# Binding a mixed aromatic and basic surface

A surface that mixes exposed phenylalanines with arginines and lysines poses a double chemical problem: a binder must cover the nonpolar rings while leaving the charged groups with water or polar partners. The target here, a periplasmic heavy metal sensor from Prevotellaceae, presents such a surface to a helical minibinder of 83 residues. All structures and binding effects are computed rather than measured, and may be mistaken.

Target sequence: MITKILCLLATLCCLTLNTPEAHAASCQIMQPQPPDAPSNRPPRKFNPEQFRRDLAEHITKAAGFTPAEARTFFPLFFEMREKQRNLEHQKGRALRQAAEHNMNEYDCQRVLAEVAELQKKSLRIEQQYCTRLRKIVGACKLVKAINAERAFGRKAFKKMTK

Starting binder sequence: GEEEEEEELLEEAFKLLEEWFDIIEGAESDEEAAAAKADIYDKFKVLAKGSSDDVKEKVKQALLFMEYYKPDEDVDKLFEALQ

## Helix 3 and the aromatic patch

Substituting binder Tyr68 to Ile is expected to reduce affinity greatly. The tyrosine, on helix 3, lies against target Phe46, Pro48, Phe51 and Arg85 and hydrogen bonds to Arg52. Isoleucine has neither the broad ring nor the hydroxyl, which may explain the result, although the new complex is too uncertain for its contacts to be read.

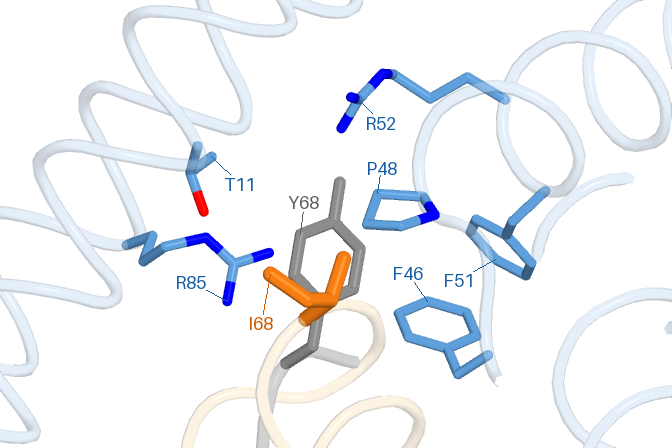
Tyr68 (gray) to Ile (orange), with target residues including Phe46, Pro48, Phe51, Arg52 and Arg85 in blue. In every panel, a dashed line is a polar contact in that particular model; some don't hold up in repeat predictions, and the text doesn't count them.

With binder Tyr69 to His, the design ranks about level with the start, which is retained. The smaller ring stays on target Gly153 and exchanges target Leu17 for Phe51, while binder Pro71 gains contact with target Arg85. These changes appear to balance.

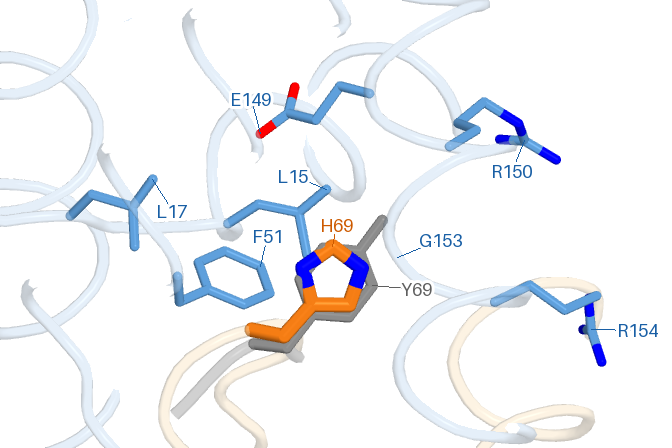
Tyr69 to His, with target Leu17, Phe51 and Gly153.

The predicted effect of binder Phe65 to Met is positive, and this becomes the best design so far. Methionine keeps the ring's contacts with target Phe46, Phe51, Ala156 and Phe157 and also reaches Gly153 and Met160. Its flexible chain probably follows this nonpolar surface more closely than a rigid ring can. Elsewhere, binder Glu73 meets target Leu95.

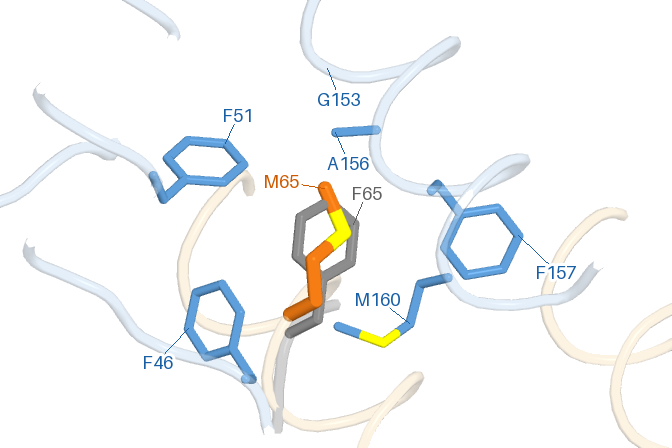
Phe65 to Met, among target Phe46, Phe51, Gly153, Ala156, Phe157 and Met160.

## The contact faces of helices 1 and 3

Binder Leu17 to Trp ranks worse than the Met65 design. On helix 1, the indole adds target Arg154 to leucine's contact with Phe157, but the binder moves. Despite a new salt bridge from its Glu11 to target Lys158, its Glu18 and Phe21 leave target Phe157 and its Phe14 leaves target Thr161. The bulky ring seems to displace its neighbours.

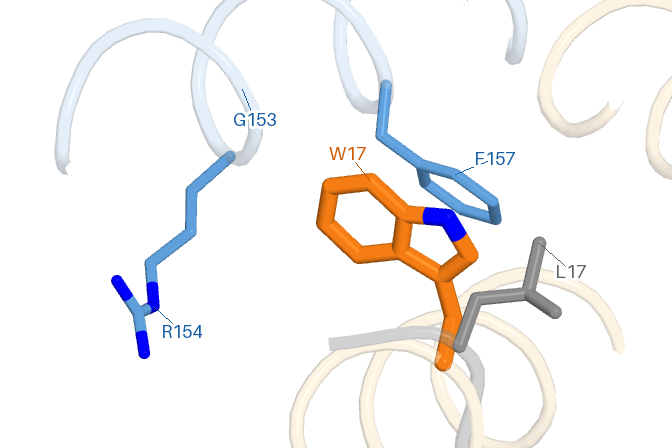
Leu17 to Trp near target Arg154 and Phe157, with the old binder laid onto the new pose.

Little change in affinity is expected from binder Glu67 to Arg, which is not kept. Glutamate forms a salt bridge and a backbone hydrogen bond with target Arg85 and a hydrogen bond with His89, whereas arginine only grazes Arg85. Tolerance of this charge reversal suggests that those polar bonds contribute little overall.

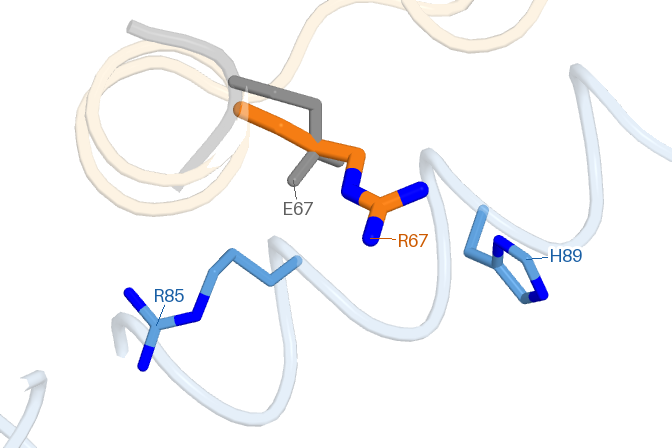
Glu67 to Arg, beside target Arg85 and His89.

Binder Glu18 to Ile leaves the ranking essentially unchanged and is set aside. The binder shifts and the salt bridge to target Lys158 disappears, but contact with Phe157 persists. Nonpolar packing may compensate for the lost charge pair.

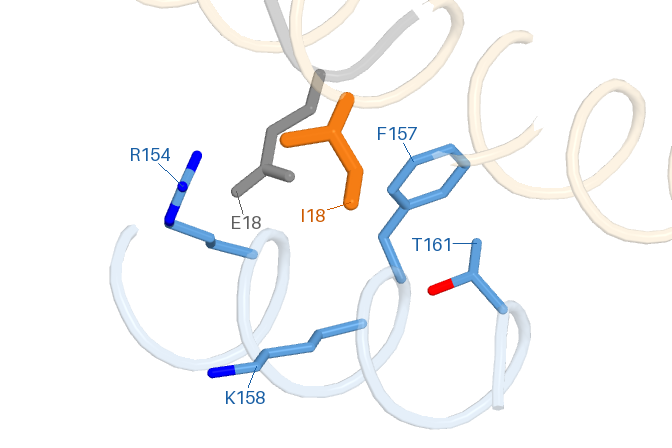
Glu18 to Ile, with target Phe157, Lys158 and Thr161.

Changing binder Tyr69 to Leu is expected to enhance affinity, and it is carried forward with Met65. In this background both side chains touch target Phe51 and Gly153, and leucine gives up a hydrogen bond to the backbone of target Glu149. The binder resettles: its Glu18 now bonds to target Thr161, while its Leu17 and Met65 lose target Phe157 and Phe51, respectively. The benefit may come from how a compact nonpolar side chain lets the whole binder sit.

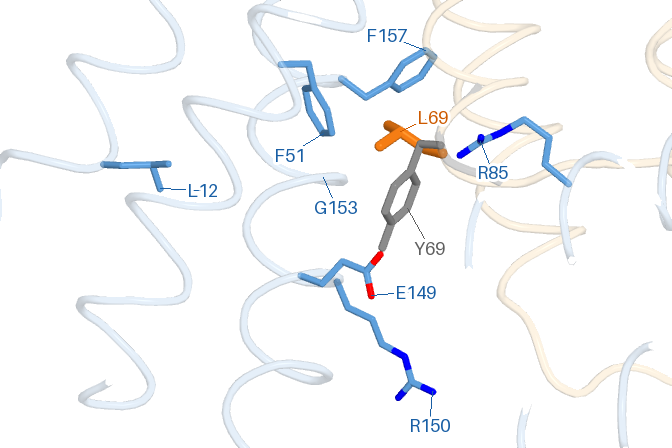
Tyr69 to Leu, with target Phe51, Glu149 and Gly153.

A design combining binder Leu69 to Glu and Glu73 to Leu ranks far worse. Glu69 retains target Phe51 and Gly153 and bonds to the latter's backbone, but places a carboxylate in nonpolar surroundings, where shedding water is probably costly. In the binder's loop, Leu73 loses glutamate's contact with target Leu95, and binder Glu18 parts from target Thr161 as the pose changes. Either substitution could be responsible.

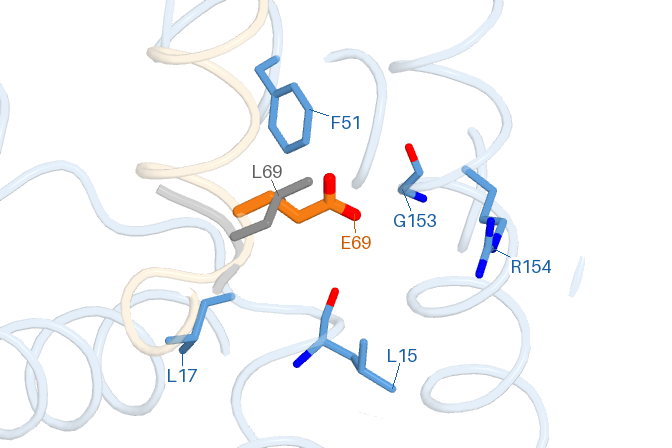
Leu69 to Glu near target Phe51 and Gly153, with the old binder superposed on the new pose.

For binder Met66 to Tyr, the predicted effect is strongly negative. Both residues touch target Phe157, but the larger, stiffer tyrosine appears to push the binder out of position. Helix 3 gains contacts with target Phe46, Phe51 and Arg85, while on helix 1, Glu18 loses target Thr161 and Phe21 loses target Phe157.

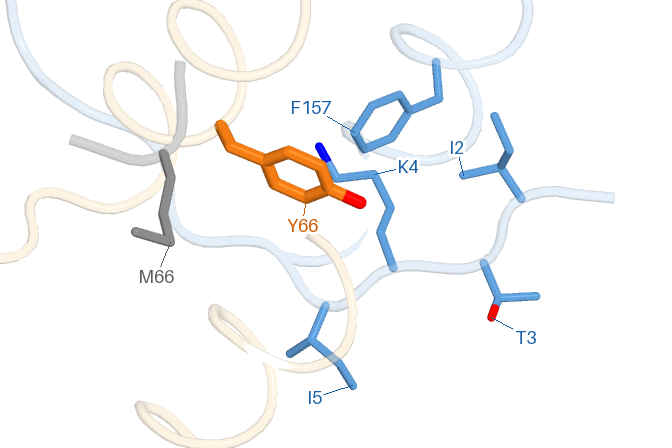
Met66 to Tyr, with target Phe157 and the target segment from Ile2 to Ile5.

## Around the target's C-terminal helix

Binder Phe21 to Tyr ranks better and joins Met65 and Leu69 in the best design so far. Either ring rests against target Arg154 and Phe157, and the only new feature is that binder Glu73 approaches the like charge of target Glu88. A hydroxyl may suit this partly polar site, but the contacts do not explain the gain.

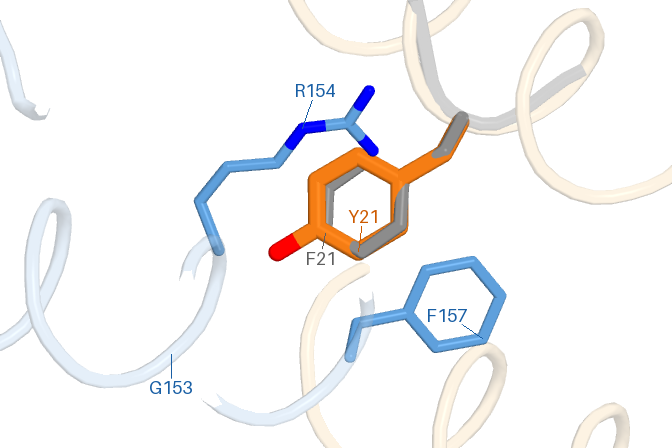
Phe21 to Tyr beside target Arg154 and Phe157, with the old binder overlaid on the new pose.

Together, binder Glu18 to Tyr and Asp30 to Asn are expected to reduce affinity sharply. Tyr18 touches target Phe157 and Lys158 but lacks glutamate's hydrogen bond to Thr161, and Asn30 loses aspartate's hold on target Lys4. In the altered pose, binder Tyr68 also separates from target Pro48 and Arg52. This distant disruption may matter, but it cannot be assigned to either substitution alone.

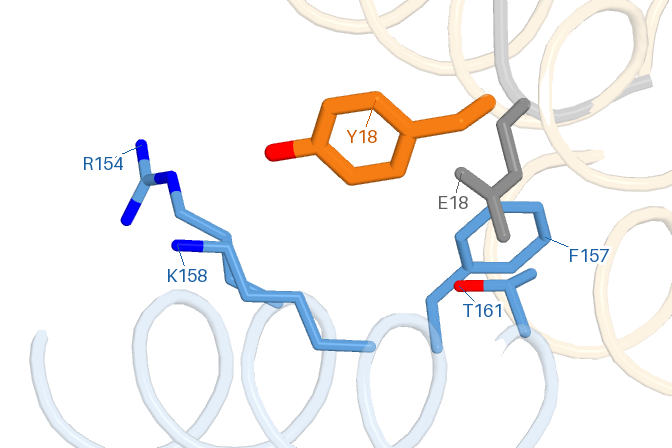
Glu18 to Tyr, with target Phe157, Lys158 and Thr161.

The predicted effect of binder Phe14 to Tyr is neutral, so phenylalanine stays. Both rings lie against target Thr161, and the added hydroxyl finds no new partner.

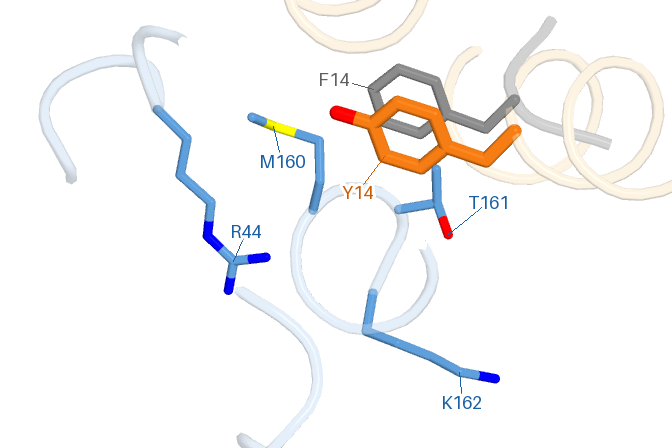
Phe14 to Tyr, near target Met160, Thr161 and Lys162.

Pairing binder Phe14 to Arg with Asp72 to Ser gives a design that ranks much worse. Arginine still reaches target Thr161, serine loses aspartate's marginal contact with target Glu88, and binder Glu18 slips off target Phe157. Losing the aromatic ring or altering the loop could each be costly, though these modest contact changes hardly account for so large a fall.

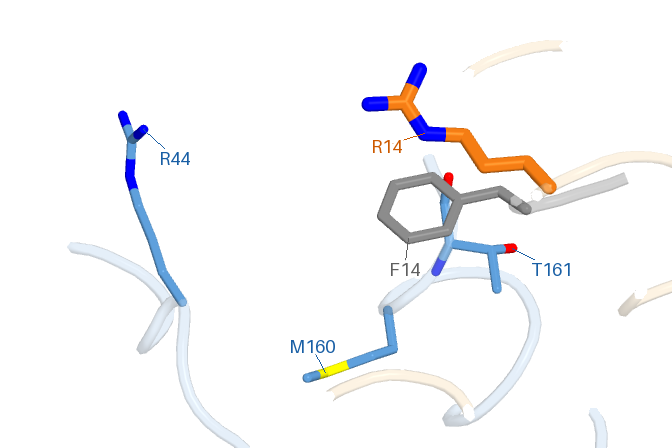
Phe14 to Arg, near target Arg44, Met160 and Thr161.

Binder Gly26 to Asn is expected to leave affinity much as it is, and is not adopted. Glycine has no stable target contact, and asparagine merely brushes target Arg154 in a shifted pose, consistent with a peripheral position.

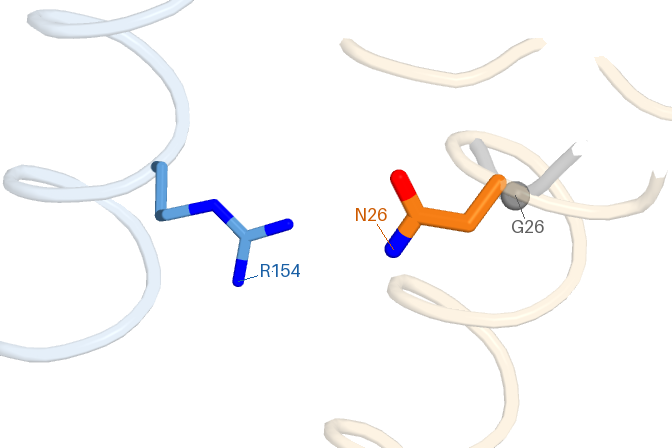
Gly26 to Asn, beside target Arg154.

The joint substitution of binder Glu18 to Asn and Met66 to Leu has a positive predicted effect, and both are carried forward. The shorter, neutral Asn18 keeps the contact with target Phe157 and the hydrogen bond to Thr161, and adds a hydrogen bond to Arg154. Leu66 touches target Phe157 as methionine does, and binder Leu17 and Leu69 now close onto that ring too. Polar bonding and fuller burial of the ring may both help, but their shares are unresolved.

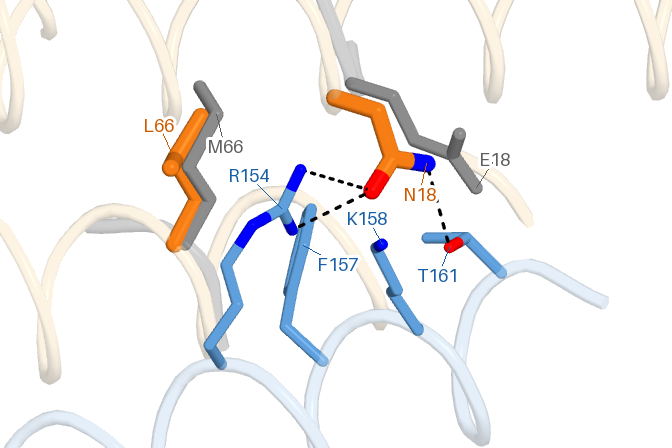
Glu18 to Asn and Met66 to Leu, with target Arg154, Phe157, Lys158 and Thr161.

With binder Asp30 to Pro, the design ranks alongside the best design so far, and aspartate remains. Neither residue at this helix 2 position holds a lasting contact with the target in this background, which probably explains the indifference.

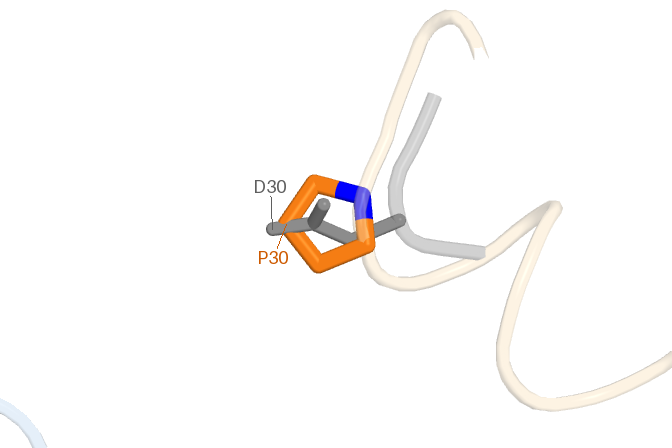
Asp30 to Pro, with no target residue near enough to be drawn.

A large reduction in affinity is expected from binder Asn18 to His. Histidine remains against target Phe157 but loses the hydrogen bonds to Arg154 and Thr161, and binder Leu69 leaves target Phe157 as the pose changes. The imidazole apparently cannot reproduce the small amide's geometry. Since isoleucine matches glutamate in an earlier background, shape may matter here as well as hydrogen bonding.

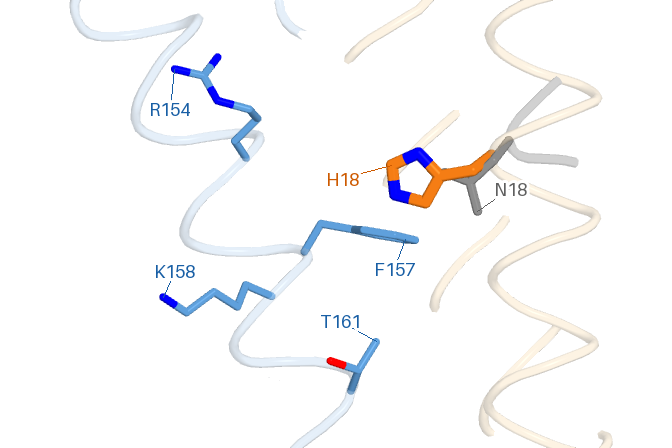
Asn18 to His, with target Arg154, Phe157 and Thr161.

Binder Tyr21 to Ile ranks worse and is discarded. Isoleucine keeps target Phe157 but loses both tyrosine's packing against Arg154 and its hydrogen bond to that residue's backbone. The binder moves, and its Glu25 switches salt bridges from target Arg150 to Arg154. A short, branched chain seems unable to span the surface that the ring covers.

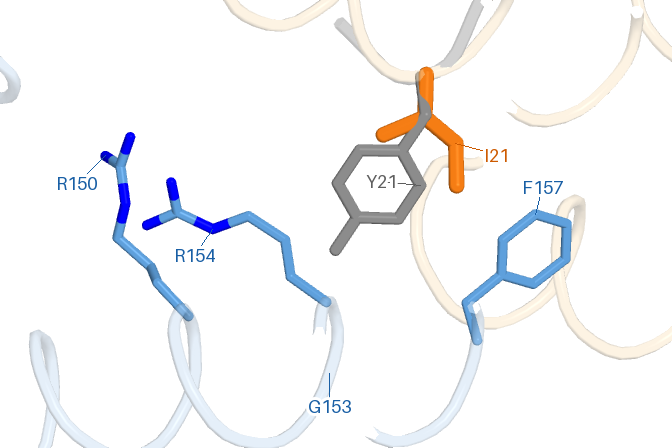
Tyr21 to Ile, with target Arg150, Arg154 and Phe157.

## The interface as a whole

The best design overall carries Glu18 to Asn, Phe21 to Tyr, Phe65 to Met, Met66 to Leu and Tyr69 to Leu. It ranks far better than the start, and its interface is predicted with confidence.

Final binder sequence: GEEEEEEELLEEAFKLLNEWYDIIEGAESDEEAAAAKADIYDKFKVLAKGSSDDVKEKVKQALLMLEYLKPDEDVDKLFEALQ

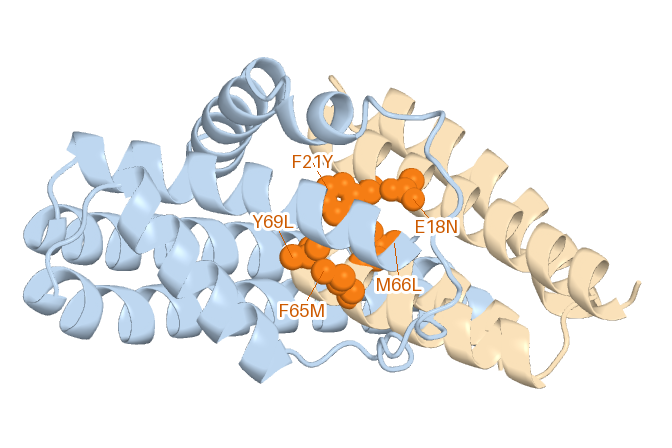
The final complex, with the target in pale blue, the binder in pale orange and side chains that differ from the start as orange spheres.

The predictions favor a binder that covers target Phe46, Phe51 and Phe157 without crowding them. On binder helix 3, this means tyrosine at 68, flexible methionine at 65 and compact leucines at 69 and 66, the last supported only together with Asn18. On helix 1, they favor tyrosine at 21, lying across target Arg154 and Phe157, and a small amide at 18 that links target Arg154 and Thr161.

Binder positions 26, 30 and 67 appear tolerant of the single substitutions tried, and position 14 accepts phenylalanine or tyrosine. The predictions disfavor isoleucine in place of the tyrosines at 21 and 68, and bulky rings at 17, 18 or 66, which shift the binder at the expense of other contacts. Glutamate at 69 and arginine at 14 are also suspect, although each appears only alongside another substitution.